# Fitting a helical minibinder to an acidic, aromatic surface

An oily patch ringed with negative charge poses an awkward chemical problem. A partner must cover the aromatic rings closely while also accommodating carboxylates that are comfortable in water. That was the problem on our target, a bacterial SMI1/KNR4 family protein, and we came to it with a 75-residue minibinder.

The target sequence was: MEKEEIRNILSKIMPREPVAGVSPTDQDWKVLQDFFKTELPHEFISFVELMSEYAFPGDILKVQEADVDGSDTILSTYQHERKEGLWPPQLIPFYSVGNGDYFCLSAVEGNQSAVYYIYHEDMNVERYSNNFEEWIKDLPDFLS

The starting binder was: MLRFAAGDDRARLLAQFRILIRMEARRRGRRIDPAEVDEILDRVDRRDPAIFERALRNPRGWDPARRLVRALLAQ

This is the structural model for those sequences.
Amino acid sequence: MEKEEIRNILSKIMPREPVAGVSPTDQDWKVLQDFFKTELPHEFISFVELMSEYAFPGDILKVQEADVDGSDTILSTYQHERKEGLWPPQLIPFYSVGNGDYFCLSAVEGNQSAVYYIYHEDMNVERYSNNFEEWIKDLPDFLS
Amino acid sequence: MLRFAAGDDRARLLAQFRILIRMEARRRGRRIDPAEVDEILDRVDRRDPAIFERALRNPRGWDPARRLVRALLAQ
């Protein structure tokens, strides 16, 4: 799925941000991928870059290191959850549902990763979609 | 009542509850379409109008919401 196709999907379901935010840099992505020792899906990278242009109704976790304003990041969330001892080490959270559940990618599966959902009540993990492209295509179903 | 907060807070809360409903249904082996999700959301709002405001302002408010969704899905 190309970046422009993702943009077309997002434009149908959410408003554009009047003032574009800041997209992650190449270094931001390198830090994240080195930490997890993996390559992230191209569709995920394109999606996150596009998030600077839209008012997404949910908590996409930041790729950058959080500054002191308290934005939740992928790394800070992962490290926090790992401290509690039950978070699977391969799961990379990218979307906070708000109730303690997350959508995740798998570092073991790399650039072809499925999307997983983890339930905070029992740490049960479910394969949500076979890849990130399918997750993007499902957005209209749960965002509108 | 799904109002109160600024527009993006309300949209965020609705997305969160739609995901909750969908994932609770999936745990039961039930695929649920968007119209059914919206119907359950409406029933949650009618049963406890304050539930969304509590979830927005207090993480502990999500536990009653999850329990109500489970009860409605079991019917």
């Amino acid at each position: 799925m190309e970046k422009e196709e993702i943009r077309n999907i997002l434009s149908k379901i959410m408003p554009r941000e009047p003032v574009a935010g800041v997209s992650p840099t190449d270094q931001d992505w390198k830090v994240l991928q080195d930490f997890f020792k993996t390559e992230l899906p191209h569709e995920f990278i394109s999606f996150v870059e596009l998030m600077s242009e839209y008012a997404f109704p949910g908590d996409i976790l930041k790729v950058q290191e959080a500054d002191v304003d308290g934005s939740d990041t992928i790394l800070s969330t992962y490290q926090h959850e790992r401290k509690e001892g039950l978070w699977p080490p391969q799961l990379i959270p990218f979307y906070s549902v708000g109730n303690g559940d997350y959508f995740c990618l798998s570092a073991v599966e790399g650039n072809q990763s499925a999307v997983y959902y983890i339930y905070h009540e029992d740490m049960n993990v479910e394969r949500y979609s076979n890849n990130f492209e399918e997750w993007i295509k499902d957005l209209p179903d749960f965002l509108s | 009542m799904l109002r109160f907060a600024a527009g993006d807070d309300r949209a965020r809360l609705l997305a969160q509850f739609r995901i909750l409903i969908r994932m609770e249904a999936r745990r039961r082996g039930r695929r649920i379409d968007p119209a059914e999700v919206d119907e359950i959301l409406d029933r949650v709002d009618r049963r406890d109008p304050a539930i969304f405001e509590r979830a927005l302002r207090n993480p502990r408010g999500w536990d009653p919401a999850r329990r109500l969704v489970r009860a409605l899905l079991a019917q």

All the structures here were computed, and every effect came from comparing predicted interfaces, with nothing measured.

In the starting model, the binder's first helix laid Ile19 and Met23 across the target's hydrophobic patch, with arginines reaching toward the acidic rim. Its fourth helix sat beside target Glu121. A script chose the mutations, making each variant from the best design so far.

## R27T

R27T is worth a look because it impaired predicted binding. Binder Arg27, on the first helix, had rested against target Tyr119 and formed salt bridges with Glu121 and Asp122. Threonine only grazed Tyr119 and Glu126, so this short, branched side chain probably lacked the reach for the position.

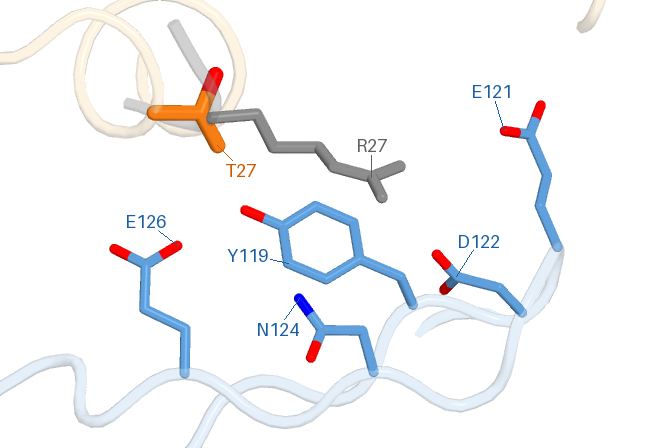
R27T beside target Tyr119, Glu121 and Asp122, with the old side chain gray, the new one orange and target residues blue. Each close-up shows one of several predicted models, with close polar atoms joined by dashes; only those that persist from model to model count as bonds in the text.

## R27F

R27F, applied to the same design, yielded a looser binder in the model. Phenylalanine gave up the salt bridges and nestled against target Tyr117, Tyr119, Glu126 and Tyr128. But the binder shifted, and its Gln16 and Ile19 lost touch with target Val97 and Tyr95, respectively. Accommodating a rigid ring may have cost the helix its fit elsewhere.

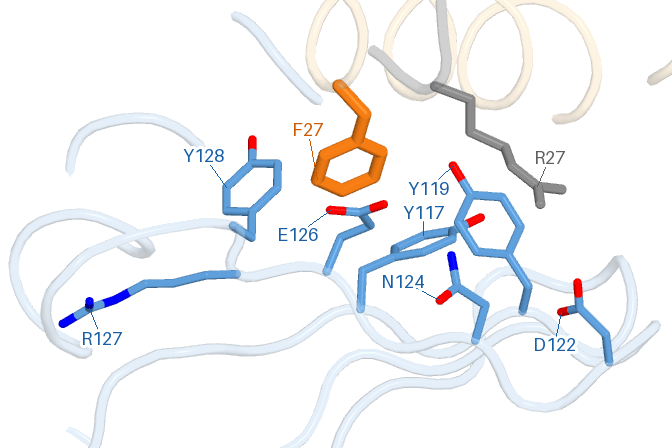
R27F with target Tyr117, Tyr119, Glu126 and Tyr128.

## M23L

With M23L engineered in, the target was predicted to find the binder a far looser partner. Binder Met23 had lain among target Tyr117, Tyr119 and Tyr128, its backbone hydrogen-bonded to Tyr119. With leucine, the model could not place the binder reliably. Both residues are hydrophobic, so the likely difference was shape: methionine is unbranched and can bend between rings.

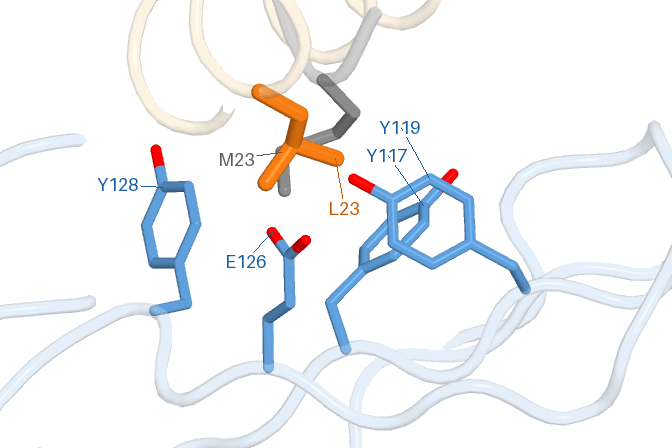
M23L with target Tyr117, Tyr119 and Tyr128.

## R66L

R66L yielded a binder predicted to grip about as firmly as the best design so far. On the fourth helix, Arg66 had paired with target Asp101 and Glu121, whereas leucine merely brushed Glu121. Those salt bridges appeared dispensable, perhaps because water competes well for charges at an interface's edge.

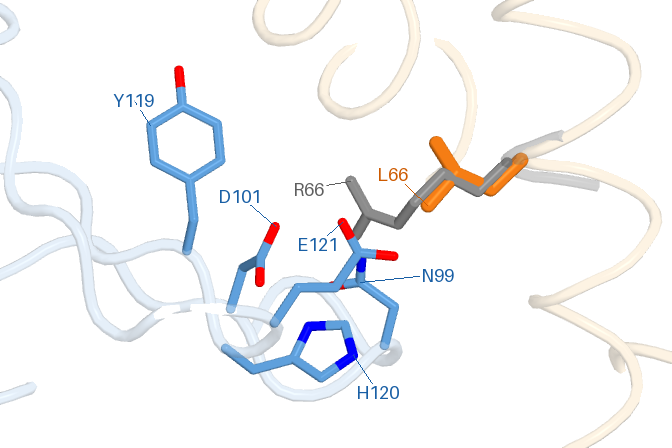
R66L near target Asp101 and Glu121.

## R70S

The R70S change was neutral for predicted binding. One helical turn along, binder Arg70 had also paired with target Glu121, and serine made no lasting contact. Even with binder Arg12 losing its bridge to target Asp59, there was little apparent cost.

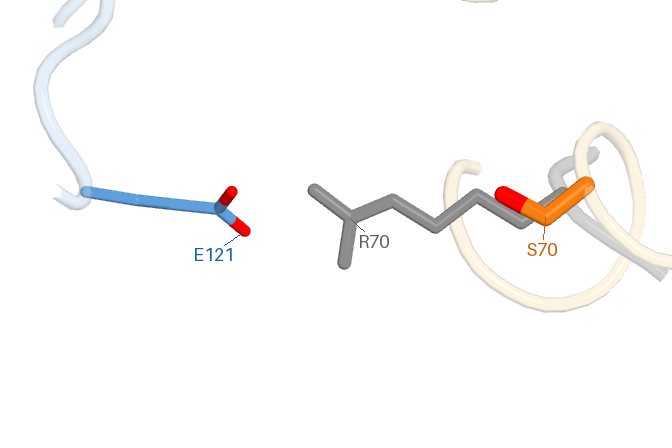
R70S near target Glu121.

## R27Q/R66K

Our note on R27Q/R66K read: probably a neutral change in predicted binding. Binder Lys66 kept the bridge to target Glu121, though not to Asp101. Gln27 lost its charge pairing but stayed against target Tyr119. Alongside threonine and phenylalanine, this suggested that position 27 needed a long, flexible side chain more than a charge, although glutamine was never tested alone.

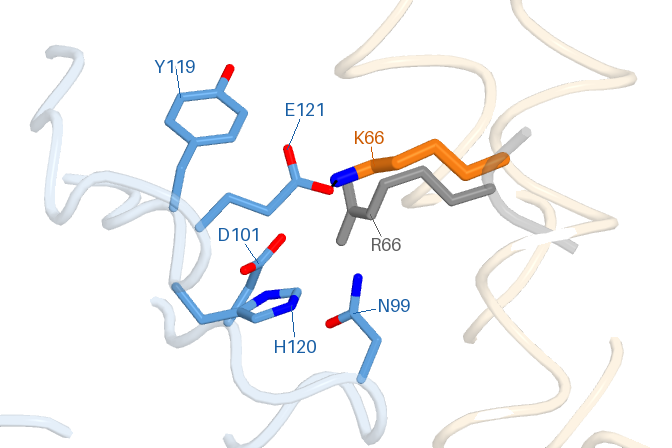
R66K near target Asp101 and Glu121.

## I19P

I19P deserves attention because it impaired modelled binding. Binder Ile19 had filled a hydrophobic hollow formed by target Tyr95, Val97, Phe103, Tyr117 and Phe142. Proline reached only Val97 and Phe142, and the binder moved, pulling its Gln16 off Val97. Proline also lacks the amide hydrogen that a helix needs, so both packing and helix geometry may have suffered.

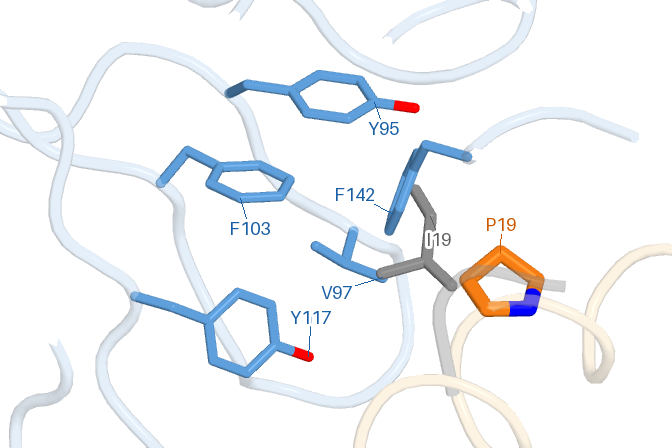
I19P with target Tyr95, Val97, Phe103, Tyr117 and Phe142.

## I19L

I19L, applied to this binder, yielded a looser predicted complex. Leucine kept most of isoleucine's contacts but missed target Tyr95, and binder Arg22 lost its bridge to target Asp141. Since these side chains are isomers, the hollow seemed sensitive to where the branch sat.

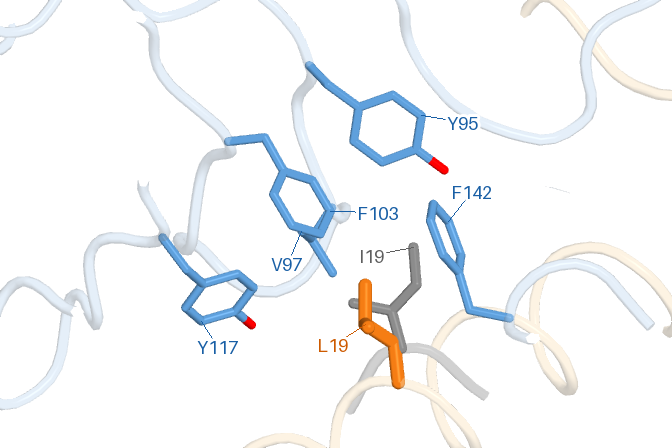
I19L with target Tyr95, Val97, Phe103, Tyr117 and Phe142.

## R26N

With R26N built in, the target was expected to find an essentially unchanged partner. Binder Arg26 had bridged to target Glu126, leaned on Tyr128 and hydrogen-bonded to its backbone. Asparagine let go of Tyr128 but lay against Glu126 and hydrogen-bonded to it. A neutral polar group was apparently enough here.

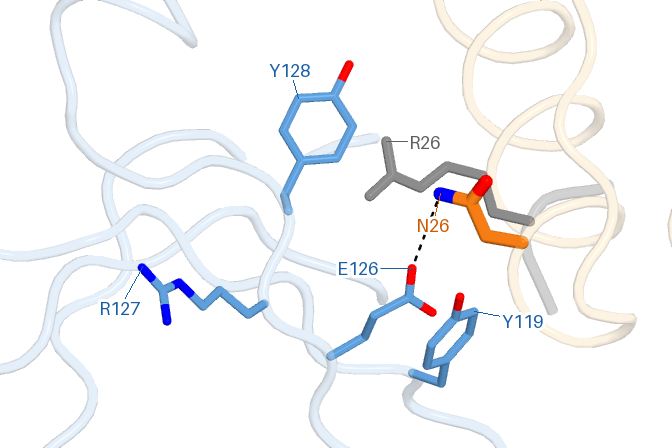
R26N near target Glu126 and Tyr128.

## E24L/R57A

E24L/R57A yielded a binder predicted to grip more firmly than the best design so far. Neither position, on the first and third helices respectively, touched the target consistently before or after. Binder Arg27 gained contact with target Asn124, while binder Arg66 lost its bridge to Glu121. These contacts did not explain the gain, and neither mutation could be credited alone. Both were carried forward.

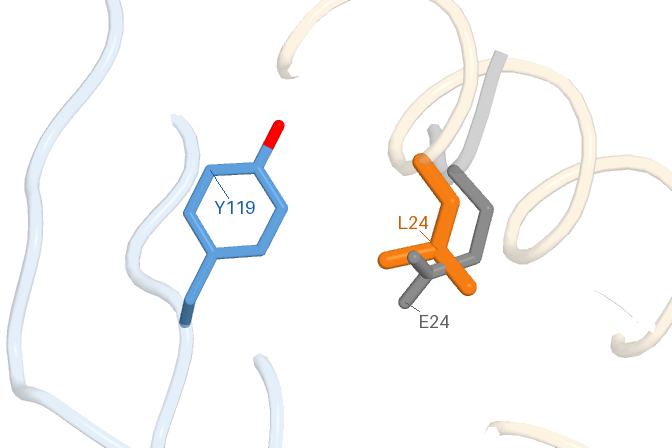
E24L with target Tyr119.

## L2V/P34S

The L2V/P34S change was neutral for computed binding. Binder position 2, in a loop, stayed clear of the target. Pro34, on the second helix, had rested on target Asp141, and serine gave up that contact. Binder Arg22 also lost its bridges to target Asp138 and Asp141, again suggesting some slack along the acidic rim. We kept the E24L/R57A design.

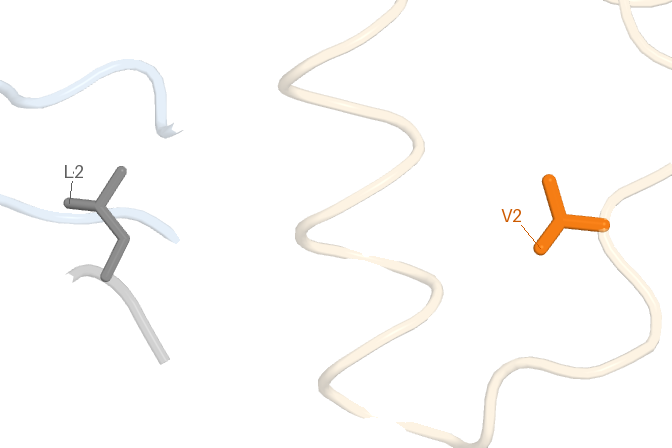
L2V, with the old binder laid onto the new pose and no target residue close enough to draw.

## R22K

We marked R22K as probably a neutral change in the prediction. Binder Arg22 had hydrogen-bonded to target Tyr128, bridged to Asp138 and Asp141, and lain against Phe142. Lysine instead hydrogen-bonded to the backbone of Phe142 and Ser144. In this design, the new bonds may have offset the lost ones.

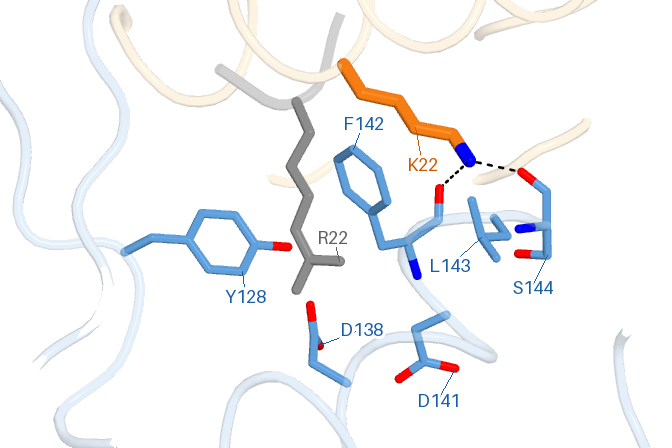
R22K near target Tyr128, Asp138, Asp141, Phe142 and Ser144.

## L13V

L13V is worth a look because it improved predicted binding. Neither leucine nor valine at this first-helix position made steady contact with the target, so the contacts offered no explanation. The smaller side chain may have altered the binder's own packing. L13V joined E24L/R57A in the best design so far.

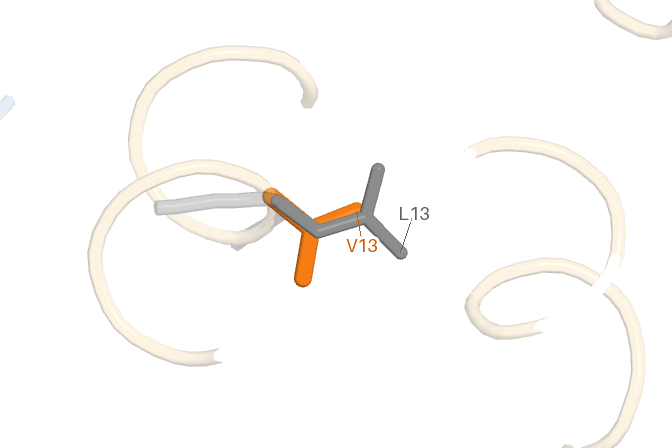
L13V, with no target residue close enough to draw.

## R22K with Val13 in place

R22K, applied to this updated design, yielded a looser binder in the model. Lysine again traded arginine's contacts with target Tyr128, Asp138 and Asp141 for the backbone of Phe142 and Ser144. This time the binder shifted, its Arg18 left target Phe142, and its Ile19 lost Phe103 as well as Tyr95. The same trade appeared to cost more when it disturbed more hydrophobic packing.

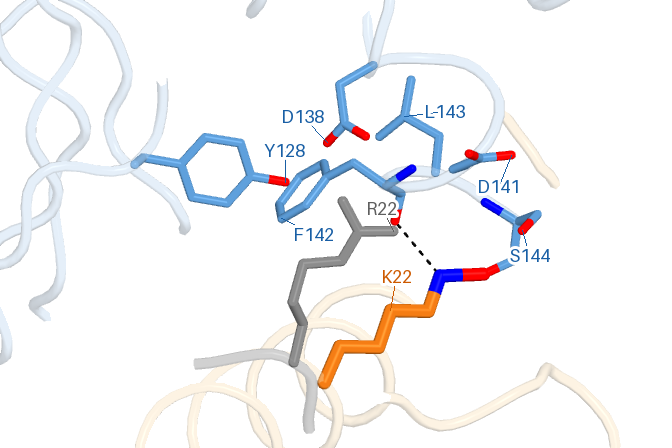
R22K near target Tyr128, Asp138, Asp141, Phe142 and Ser144.

## P59R

With P59R engineered in, the target was predicted to find a looser partner. Binder Pro59 sat in a loop without steady target contact, while arginine reached target Gly100 and His120. The added contacts did not account for the decline, but proline restricts its backbone and may have held the loop in a useful shape.

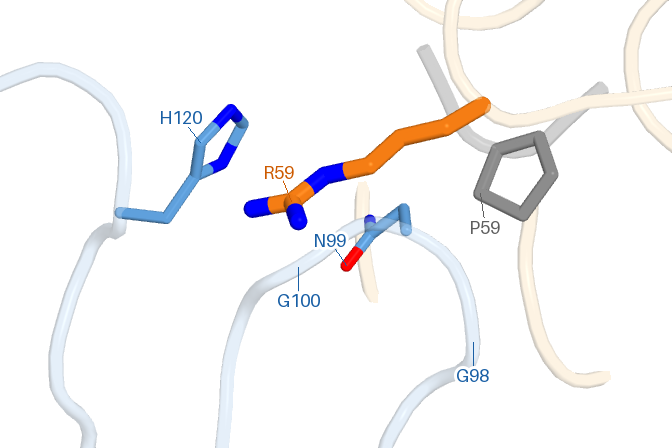
P59R near target Gly100 and His120.

## D63F/R66Y

D63F/R66Y yielded a binder predicted to grip far less firmly than the best design so far. Binder Asp63 had sat near the like charge of target Glu121, and phenylalanine removed that charge without making a contact. Arg66, which in this design hydrogen-bonded to the backbone of target Asn99 and lay against Glu121, gave way to a tyrosine that only skimmed them. Binder Ile19 also lost target Tyr117. This variant alone could not divide the blame.

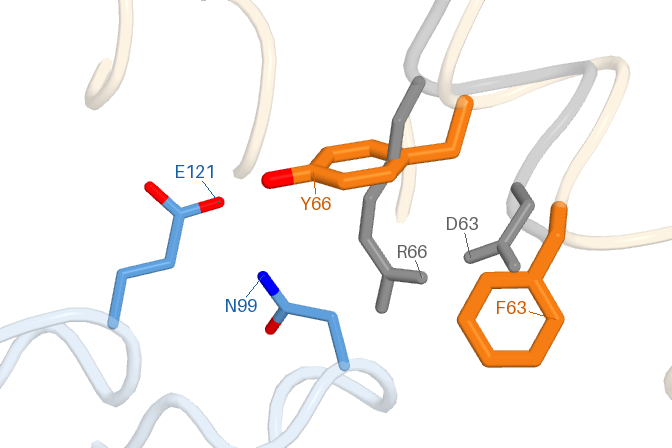
D63F/R66Y near target Asn99 and Glu121, with the old binder laid onto the new pose.

## R66Y

The R66Y change by itself hurt predicted binding severely, so it was sufficient for a large loss. Tyrosine hydrogen-bonded to target Glu121 but gave up the bond to Asn99, and binder Ile19 again left Tyr117. Because leucine and lysine had been tolerated at position 66, albeit in an earlier design, ring bulk was a likelier cause than lost charge.

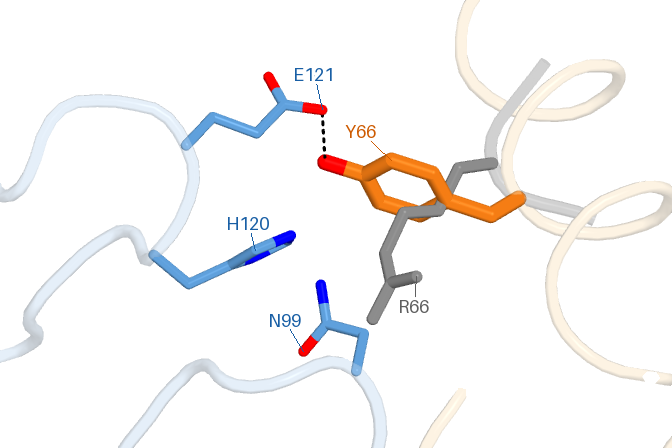
R66Y near target Asn99, His120 and Glu121, with the old binder laid onto the new pose.

## W62F

Our note on W62F read: probably a better binder, by prediction. Binder Trp62, in the loop before the fourth helix, had pressed against target Asn99, whereas phenylalanine made no steady contact. Binder Pro59 gained a backbone-to-backbone hydrogen bond with Asn99. Binder Gln16 also settled against Asn99 and moved its hydrogen bond from the backbone of target Val97 to Gly98. The smaller ring may have let the loops of the two proteins meet more closely, and we kept it.

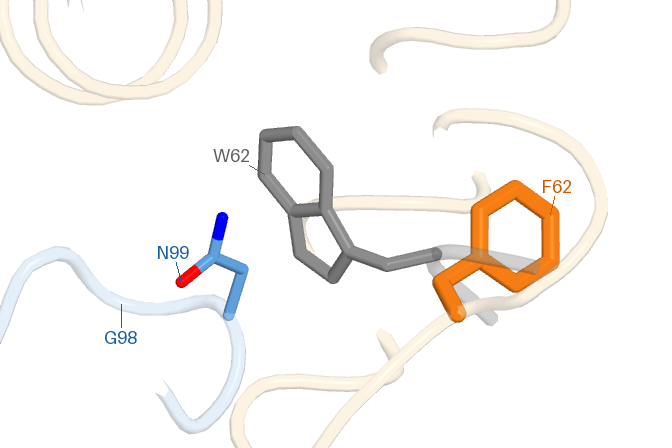
W62F near target Gly98 and Asn99.

## What this target wants from a binder

The best design overall carried L13V/E24L/R57A/W62F. Its predicted binding was far better than that of the start, and its interface was modelled with confidence.

Its sequence was: MLRFAAGDDRARVLAQFRILIRMLARRRGRRIDPAEVDEILDRVDRRDPAIFERALANPRGFDPARRLVRALLAQ

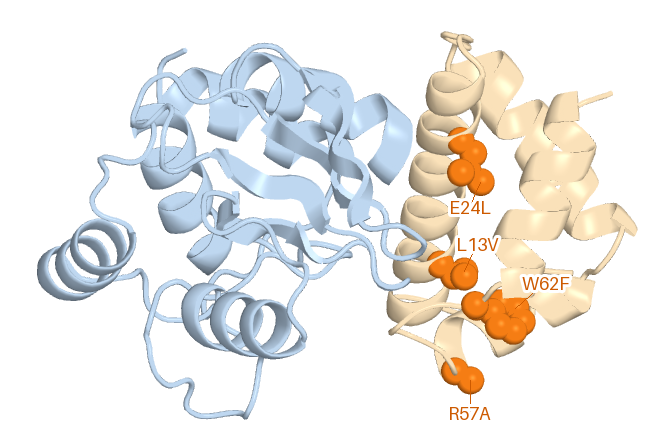
The final complex, with the target pale blue, the binder pale orange and the side chains that differ from the start as orange spheres.

The predictions favored a precisely shaped hydrophobic center, with binder Ile19 in the hollow around target Val97 and Phe103, and Met23 among target Tyr117, Tyr119 and Tyr128. Even leucine was a poor substitute at either position.

Around that center, they favored a long, flexible side chain at binder position 27, lying on target Tyr119, and arginine as the safer choice at 22. Individual salt bridges at 26, 66 and 70 looked negotiable. Opposite the target's Gly98 to Gly100 loop, they favored proline at binder position 59 and phenylalanine over tryptophan at 62, with backbone hydrogen bonds joining the loops.

They disfavored proline at 19, threonine or phenylalanine at 27, arginine at 59 and especially tyrosine at 66. None of the retained side chains touched the target steadily, so the predictions favored preserving the central fit while exploring the positions that surround it.